Student: What surface of the target does this binder cover?

Tutor: The target is a DUF2087 domain-containing protein from Microbacteriaceae, possibly just one domain of it. The binder, a nanobody, covers a helical face and a loop near the N-terminus. All structures and effects on binding here are computed, not measured.

Student: These are the sequences, each numbered sequentially rather than by an antibody scheme.

Target: MSKFRPRDEYEALVYVIEFLARRHPAIDEDVIVGIVAEELERTSSVTVRSYIPELVERNTRRRLRDSVTPTAH

Starting nanobody: QVQLVESGGSLVQPGGSLRLSCAASGRTDDIAVYGWFRQAPGKEREFVAAINWDSGSTNYADSAKGRFTLSRDNTKNTVYLQMNSLKPDDTAVYYCAALDIYRESGRIKLYLYWGQGTQVTVSS

Each variant is made from the best design so far, the incumbent. With the binder replacements Arg103→Tyr and Leu110→Trp, is the grip predicted to tighten?

Tutor: Seemingly not; it loosens, and no reliable pose emerges. In CDR3, Arg103 forms a salt bridge with target Glu41, while Leu110 rests on target Val33, Val36 and Ala37. Lost charge or added bulk could be responsible.

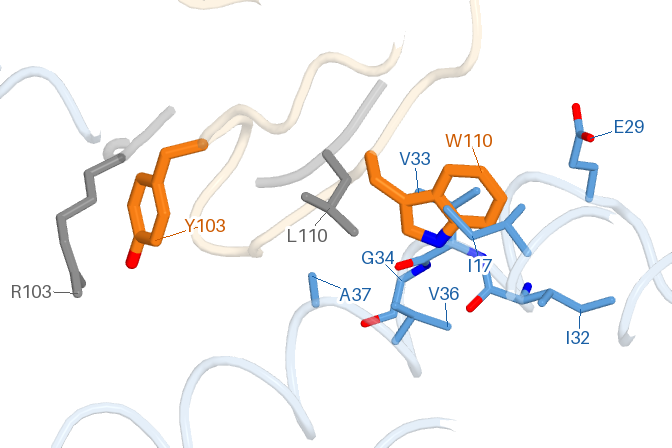
Arg103→Tyr and Leu110→Trp overlaid on the earlier pose near target Val33, Val36 and Ala37, with old side chains gray, new ones orange and target residues blue. Dashes in these pictures mark polar contacts in a single prediction; some don't hold up in repeat predictions, and the text doesn't count them.

Student: With Val33→Thr and Ile108→Arg, is predicted binding less or more avid than the incumbent's?

Tutor: Less avid, with uncertain placement. The binder's Val33, in CDR1, lies against target Tyr10, Glu11 and Val14, and its Ile108, in CDR3, against target Phe4, Leu40 and Glu41. Both replacements add polarity, which may suit these partly oily patches poorly.

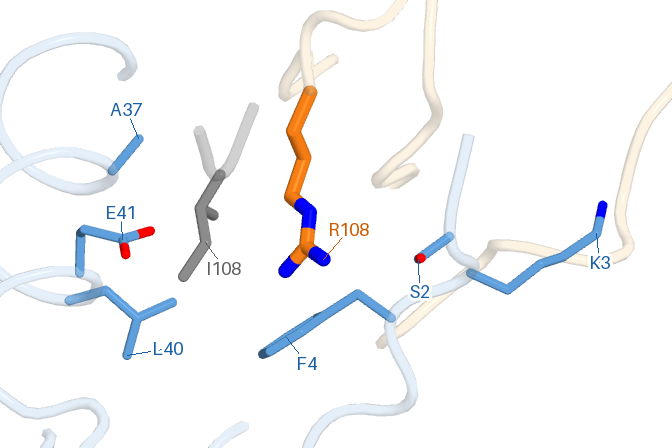
Ile108→Arg overlaid near target Phe4, Leu40 and Glu41.

Student: If Glu104→Ile is the only difference, does predicted binding stay the same?

Tutor: Yes, roughly, so the incumbent stays. This CDR3 glutamate only grazes target Met1, and isoleucine finds no lasting partner. Binder Phe47 and Asn59 gain contact with target Phe4, perhaps offsetting the loss of Arg103's salt bridge and Ile108's backbone hydrogen bond, both to target Glu41.

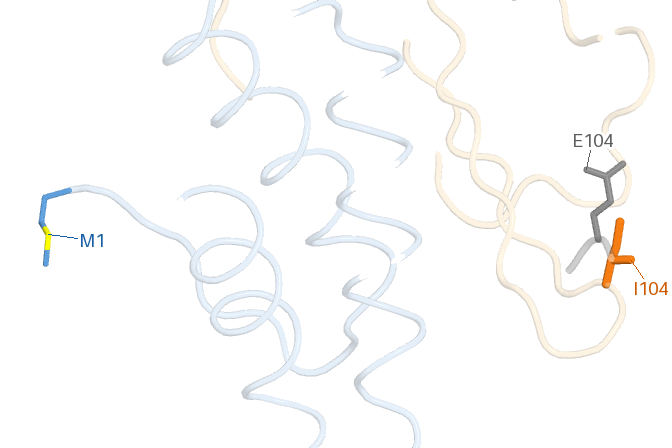
Glu104→Ile beside target Met1.

Student: True or false: Ala32→Tyr strengthens predicted binding.

Tutor: False; it weakens, and the pose becomes doubtful. This CDR1 alanine sits against target Pro6, where an aromatic ring may not fit.

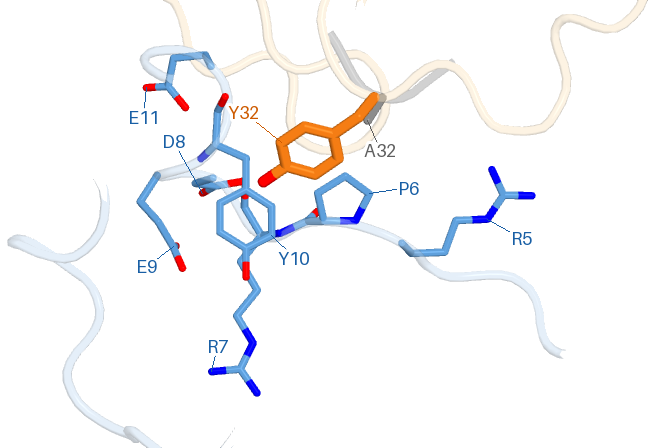
Ala32→Tyr overlaid near target Arg5, Pro6 and Tyr10.

Student: Is the Arg103→Thr variant expected to hold on more tightly?

Tutor: Seemingly not; its grip loosens, without a dependable pose. Threonine cannot form the salt bridge to target Glu41. Yet Glu104→Ile loses that bridge harmlessly, so it may not be the whole explanation.

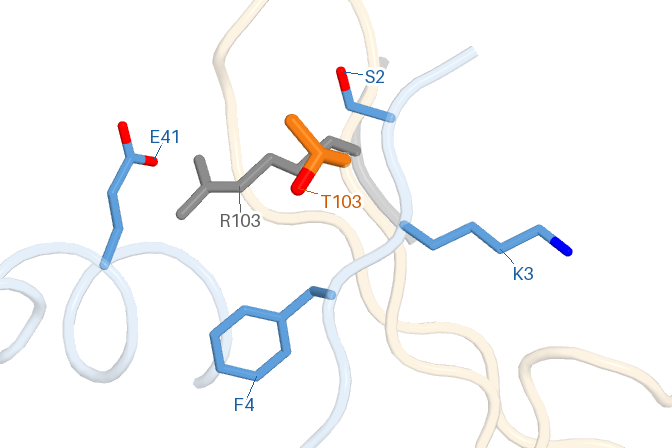
Arg103→Thr beside target Phe4 and Glu41.

Student: Do Ser55→Tyr and Leu110→Lys make modelled binding less or more avid?

Tutor: Less avid, and the placement is unclear. Ser55 in CDR2 gives up a short hydrogen-bonding side chain facing target Asp8, while lysine brings charge to Leu110's nonpolar patch. Either could hurt.

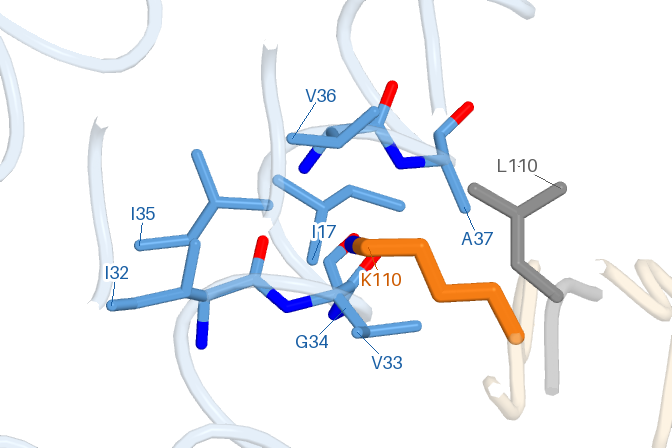
Leu110→Lys overlaid near target Val33, Val36 and Ala37.

Student: With Ile51→Thr and Tyr111→Ser, does computed binding remain the same?

Tutor: No, it increases greatly, and this becomes the incumbent. CDR2 position 51 only brushes target Glu11, before and after. In CDR3, Tyr111 has no stable contact, and serine just grazes target Val33. These contacts don't explain the gain, and neither replacement can be credited alone.

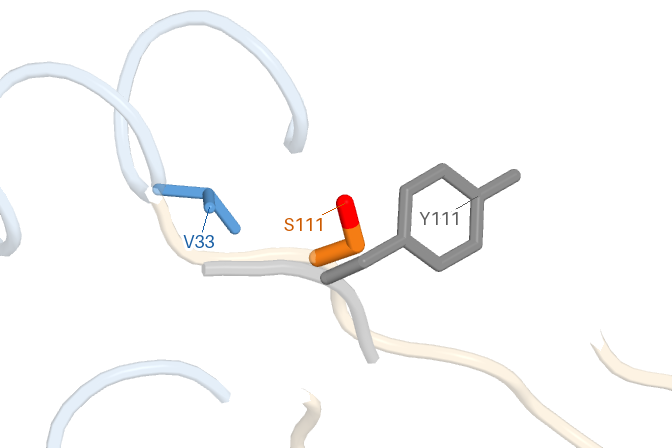
Tyr111→Ser beside target Val33.

Student: True or false: Ser57→Tyr with Ile108→Val strengthens predicted binding.

Tutor: False; it weakens. In CDR2, Ser57 touches target Asp8 and hydrogen-bonds to target Glu11, whereas tyrosine merely leans on Glu11. Valine keeps Ile108's backbone bond to target Glu41 but trades target Leu40 for Phe4. Either loss may matter.

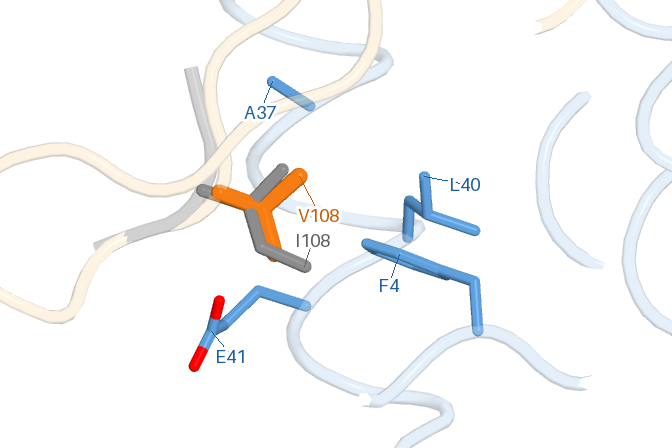
Ile108→Val beside target Phe4, Leu40 and Glu41.

Student: Is the Leu112→Tyr variant predicted to grip more tightly?

Tutor: Seemingly not; it loosens sharply, leaving no trustworthy pose. Leu112 in CDR3 meets target Ile17, an aliphatic pairing that a longer, hydroxyl-tipped ring probably disrupts.

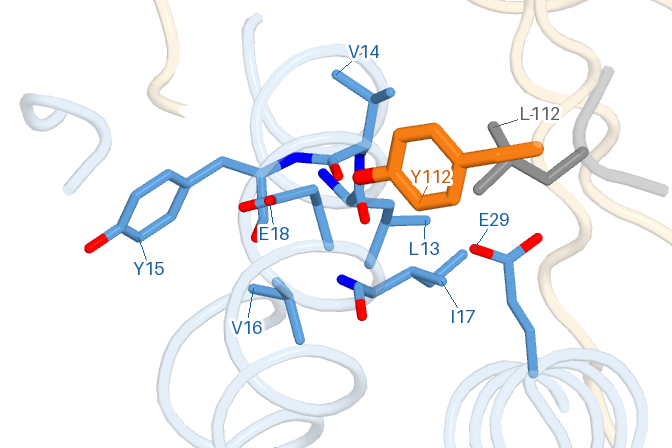
Leu112→Tyr overlaid near target Val14, Ile17 and Glu18.

Student: Is the variant with Leu99→Pro and Leu112→Ile expected to bind less or more avidly?

Tutor: Far less avidly, with no settled pose. These CDR3 leucines contact target Leu13 and Ile17, respectively. Proline restricts the backbone and isoleucine branches close to it, so shape may matter as well as hydrophobicity, though their effects are inseparable here.

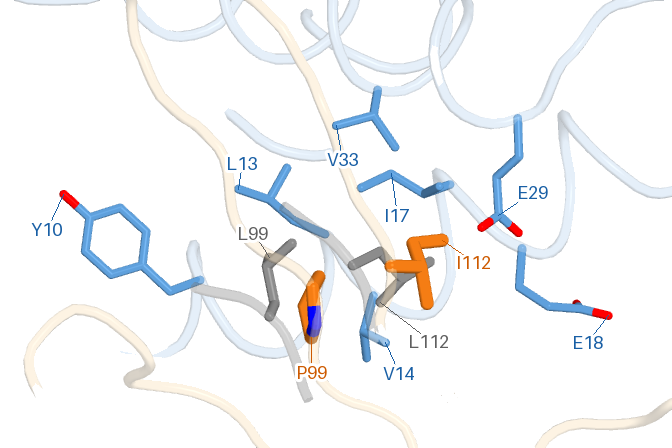
Leu99→Pro and Leu112→Ile overlaid near target Leu13, Val14 and Ile17.

Student: Do Val33→His and Ser111→Phe leave predicted binding the same?

Tutor: No, it falls steeply, and the pose is unreliable. Histidine may crowd target Glu11 and Val14, which the binder's Val33 touches. Phenylalanine restores a ring where serine skims target Val33. Either could contribute.

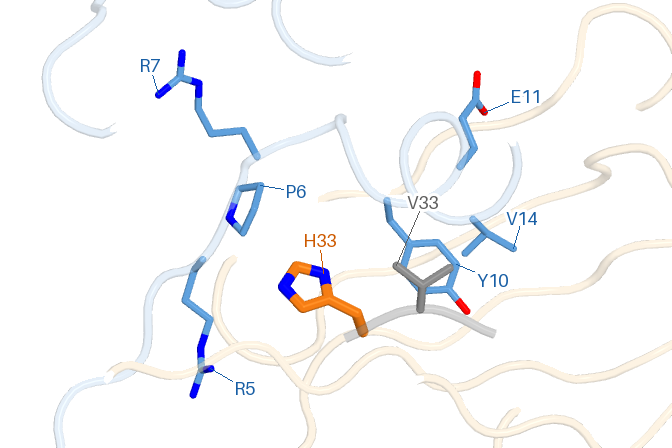
Val33→His beside target Tyr10, Glu11 and Val14.

Student: True or false: Asn59→Trp strengthens modelled binding.

Tutor: False; it becomes much weaker, with doubtful placement. In this incumbent, Asn59 of CDR2 hydrogen-bonds to target Glu11. A bulky indole is probably a poor substitute for a small amide beside that carboxylate.

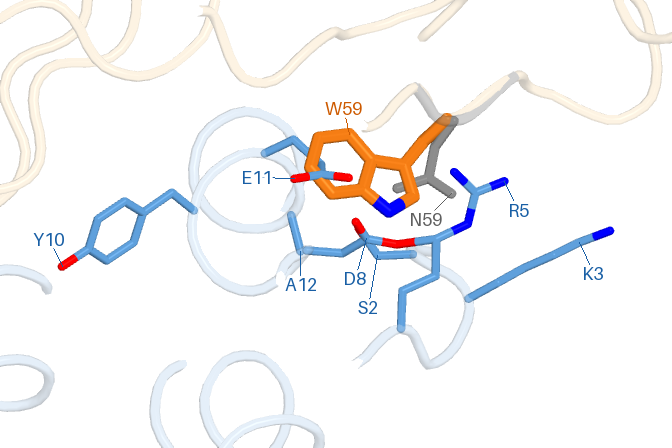
Asn59→Trp overlaid near target Asp8, Glu11 and Ala12.

Student: Is the Asn52→Trp variant expected to hold on more tightly?

Tutor: Seemingly not; its grip loosens greatly, and no clear pose appears. Asn52 in CDR2 hydrogen-bonds to the backbone of target Arg7. Such a close approach likely leaves little room for tryptophan.

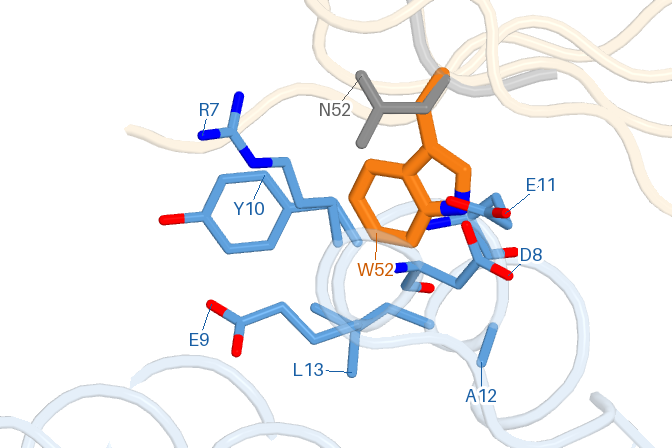
Asn52→Trp overlaid near target Arg7, Asp8 and Glu11.

Student: With Val33→Ala and Ile101→Tyr, is predicted binding less or more avid?

Tutor: More avid, giving a new incumbent. The binder's position 33 shifts from target Glu11 and Val14 to Tyr10, which CDR3 position 101 touches both before and after. Binder Ala32 also gains contact with Tyr10, Arg45 packs against target Glu18, and Asn52 hydrogen-bonds to Glu11. A smaller side chain and an aromatic partner may together fit Tyr10 better.

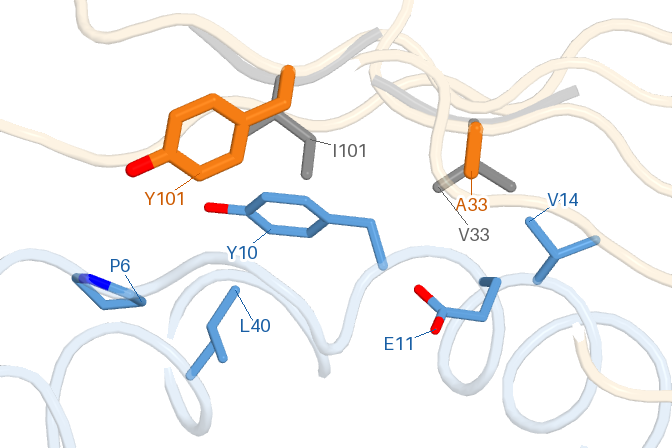
Val33→Ala and Ile101→Tyr around target Tyr10, Glu11 and Val14.

Student: With Ala50→Ser and Leu110→Glu, does computed binding stay the same?

Tutor: No, it drops sharply, without a credible pose. Ala50 in CDR2 lies against target Glu11, and Leu110 against target Val36 and Ala37. Burying a carboxylate on that nonpolar patch is plausibly costly, though serine may share the blame.

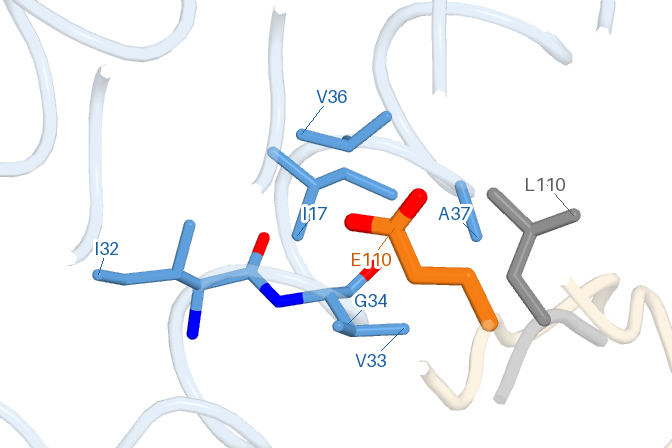
Leu110→Glu overlaid near target Val33, Val36 and Ala37.

Student: True or false: Ser57→Gly with Gly106→Leu strengthens predicted binding.

Tutor: False; it weakens. Glycine lacks the hydroxyl that bonds to target Glu11, and CDR3 position 106 only skims target Glu41 either way. Binder Ser55 gains contact with target Arg7, while Arg103 loses its salt bridge. Both Ser57 variants lose the Glu11 bond, suggesting it helps, but neither isolates it.

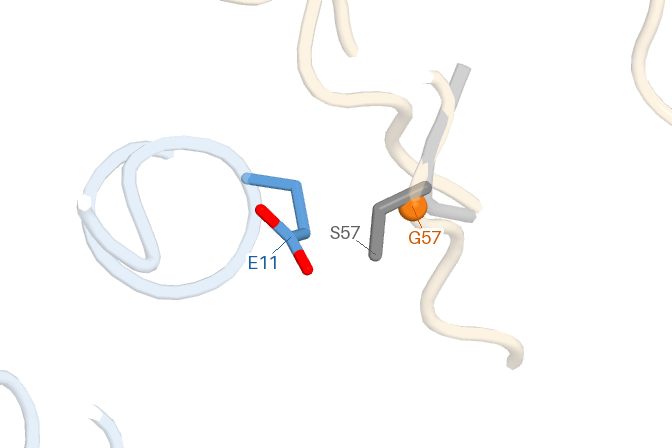
Ser57→Gly beside target Glu11.

Student: Is the Asn59→Asp variant predicted to grip more tightly?

Tutor: Seemingly not; it loosens greatly. Asn59 now only brushes target Glu11 and Ala12, but aspartate puts a negative charge close to Glu11. The pose shifts and binder Asn52 loses its bond to Glu11. With size nearly unchanged, repulsion is the likely cause.

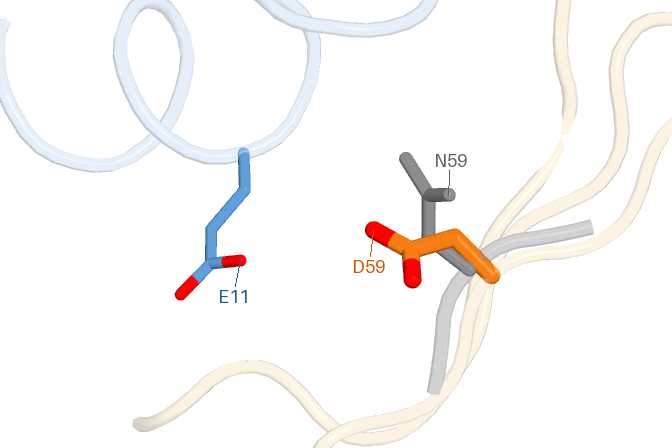
Asn59→Asp beside target Glu11, with the old binder laid onto the new pose.

Student: Is the Tyr102→Leu variant expected to bind less or more avidly?

Tutor: More avidly, so it becomes the incumbent. Neither side chain at this CDR3 position keeps steady contact with the target, and Arg103's bridge to target Glu41 disappears. The contacts offer no explanation; an effect on loop shape is possible.

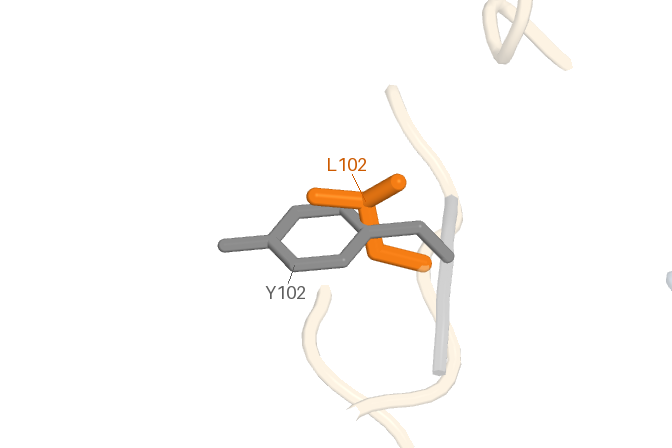
Tyr102→Leu, with no target residue near enough to draw.

Student: If Ile108→Glu is the only difference, does predicted binding remain the same?

Tutor: No, it decreases greatly, and the pose is uncertain. Ile108 rests on target Leu40 and Glu41, and its backbone hydrogen-bonds to Glu41. Glutamate probably suits neither the oily neighbor nor the acidic one.

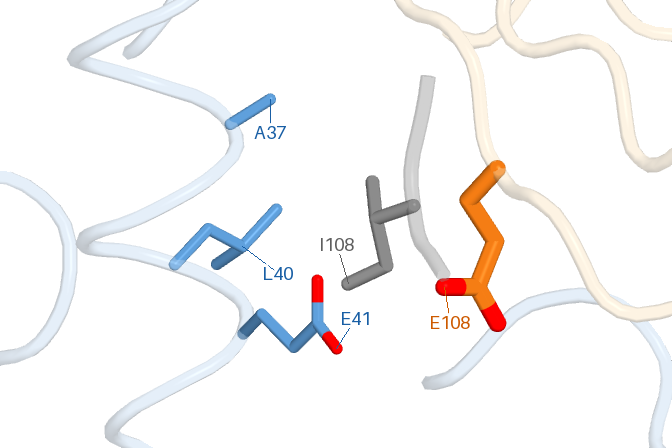
Ile108→Glu overlaid near target Ala37, Leu40 and Glu41.

Student: Which design is best overall?

Tutor: The one carrying Val33→Ala, Ile51→Thr, Ile101→Tyr, Tyr102→Leu and Tyr111→Ser. It is predicted to bind far better than the starting nanobody, with a confidently modelled interface.

Final nanobody: QVQLVESGGSLVQPGGSLRLSCAASGRTDDIAAYGWFRQAPGKEREFVAATNWDSGSTNYADSAKGRFTLSRDNTKNTVYLQMNSLKPDDTAVYYCAALDYLRESGRIKLSLYWGQGTQVTVSS

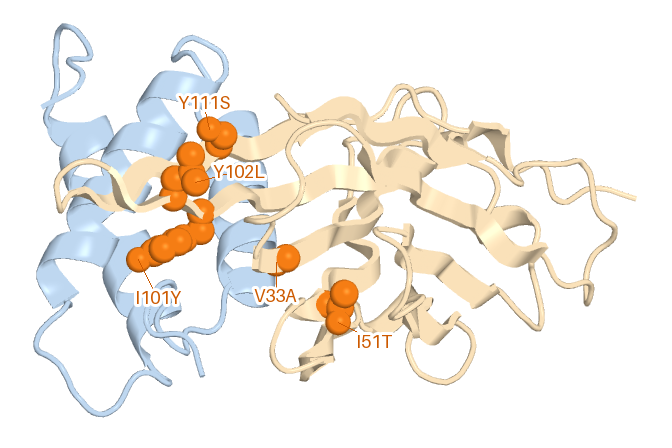
The final complex, target pale blue and binder pale orange, with side chains that differ from the start as orange spheres.

Student: So what does this target want from a binder?

Tutor: The predictions favor aliphatic CDR3 side chains against its helices: Leu99 on target Tyr10 and Val14, Ile108 on Leu40 and Glu41, Leu110 on Val36 and Ala37, and Leu112 on Ile17. Around target Tyr10, they favor the binder's small Ala32 and Ala33 together with aromatic Tyr101. Target Glu11 suits compact, neutral hydrogen-bonding partners, here binder Asn52 and Ser57.

The framework adds contacts that no variant tests: Phe37, Phe47 and Trp114 cover target Val14, Tyr15 and Glu18, while Glu44 and Arg45 pair with target Arg22 and Glu18, respectively.

The predictions disfavor large rings at binder positions 32, 52, 59 and 112, acids facing target Glu11 or Glu41, and probably charge at binder position 110. They also favor Leu102 and the Thr51 and Ser111 pair, so positions with little or no target contact deserve attention too.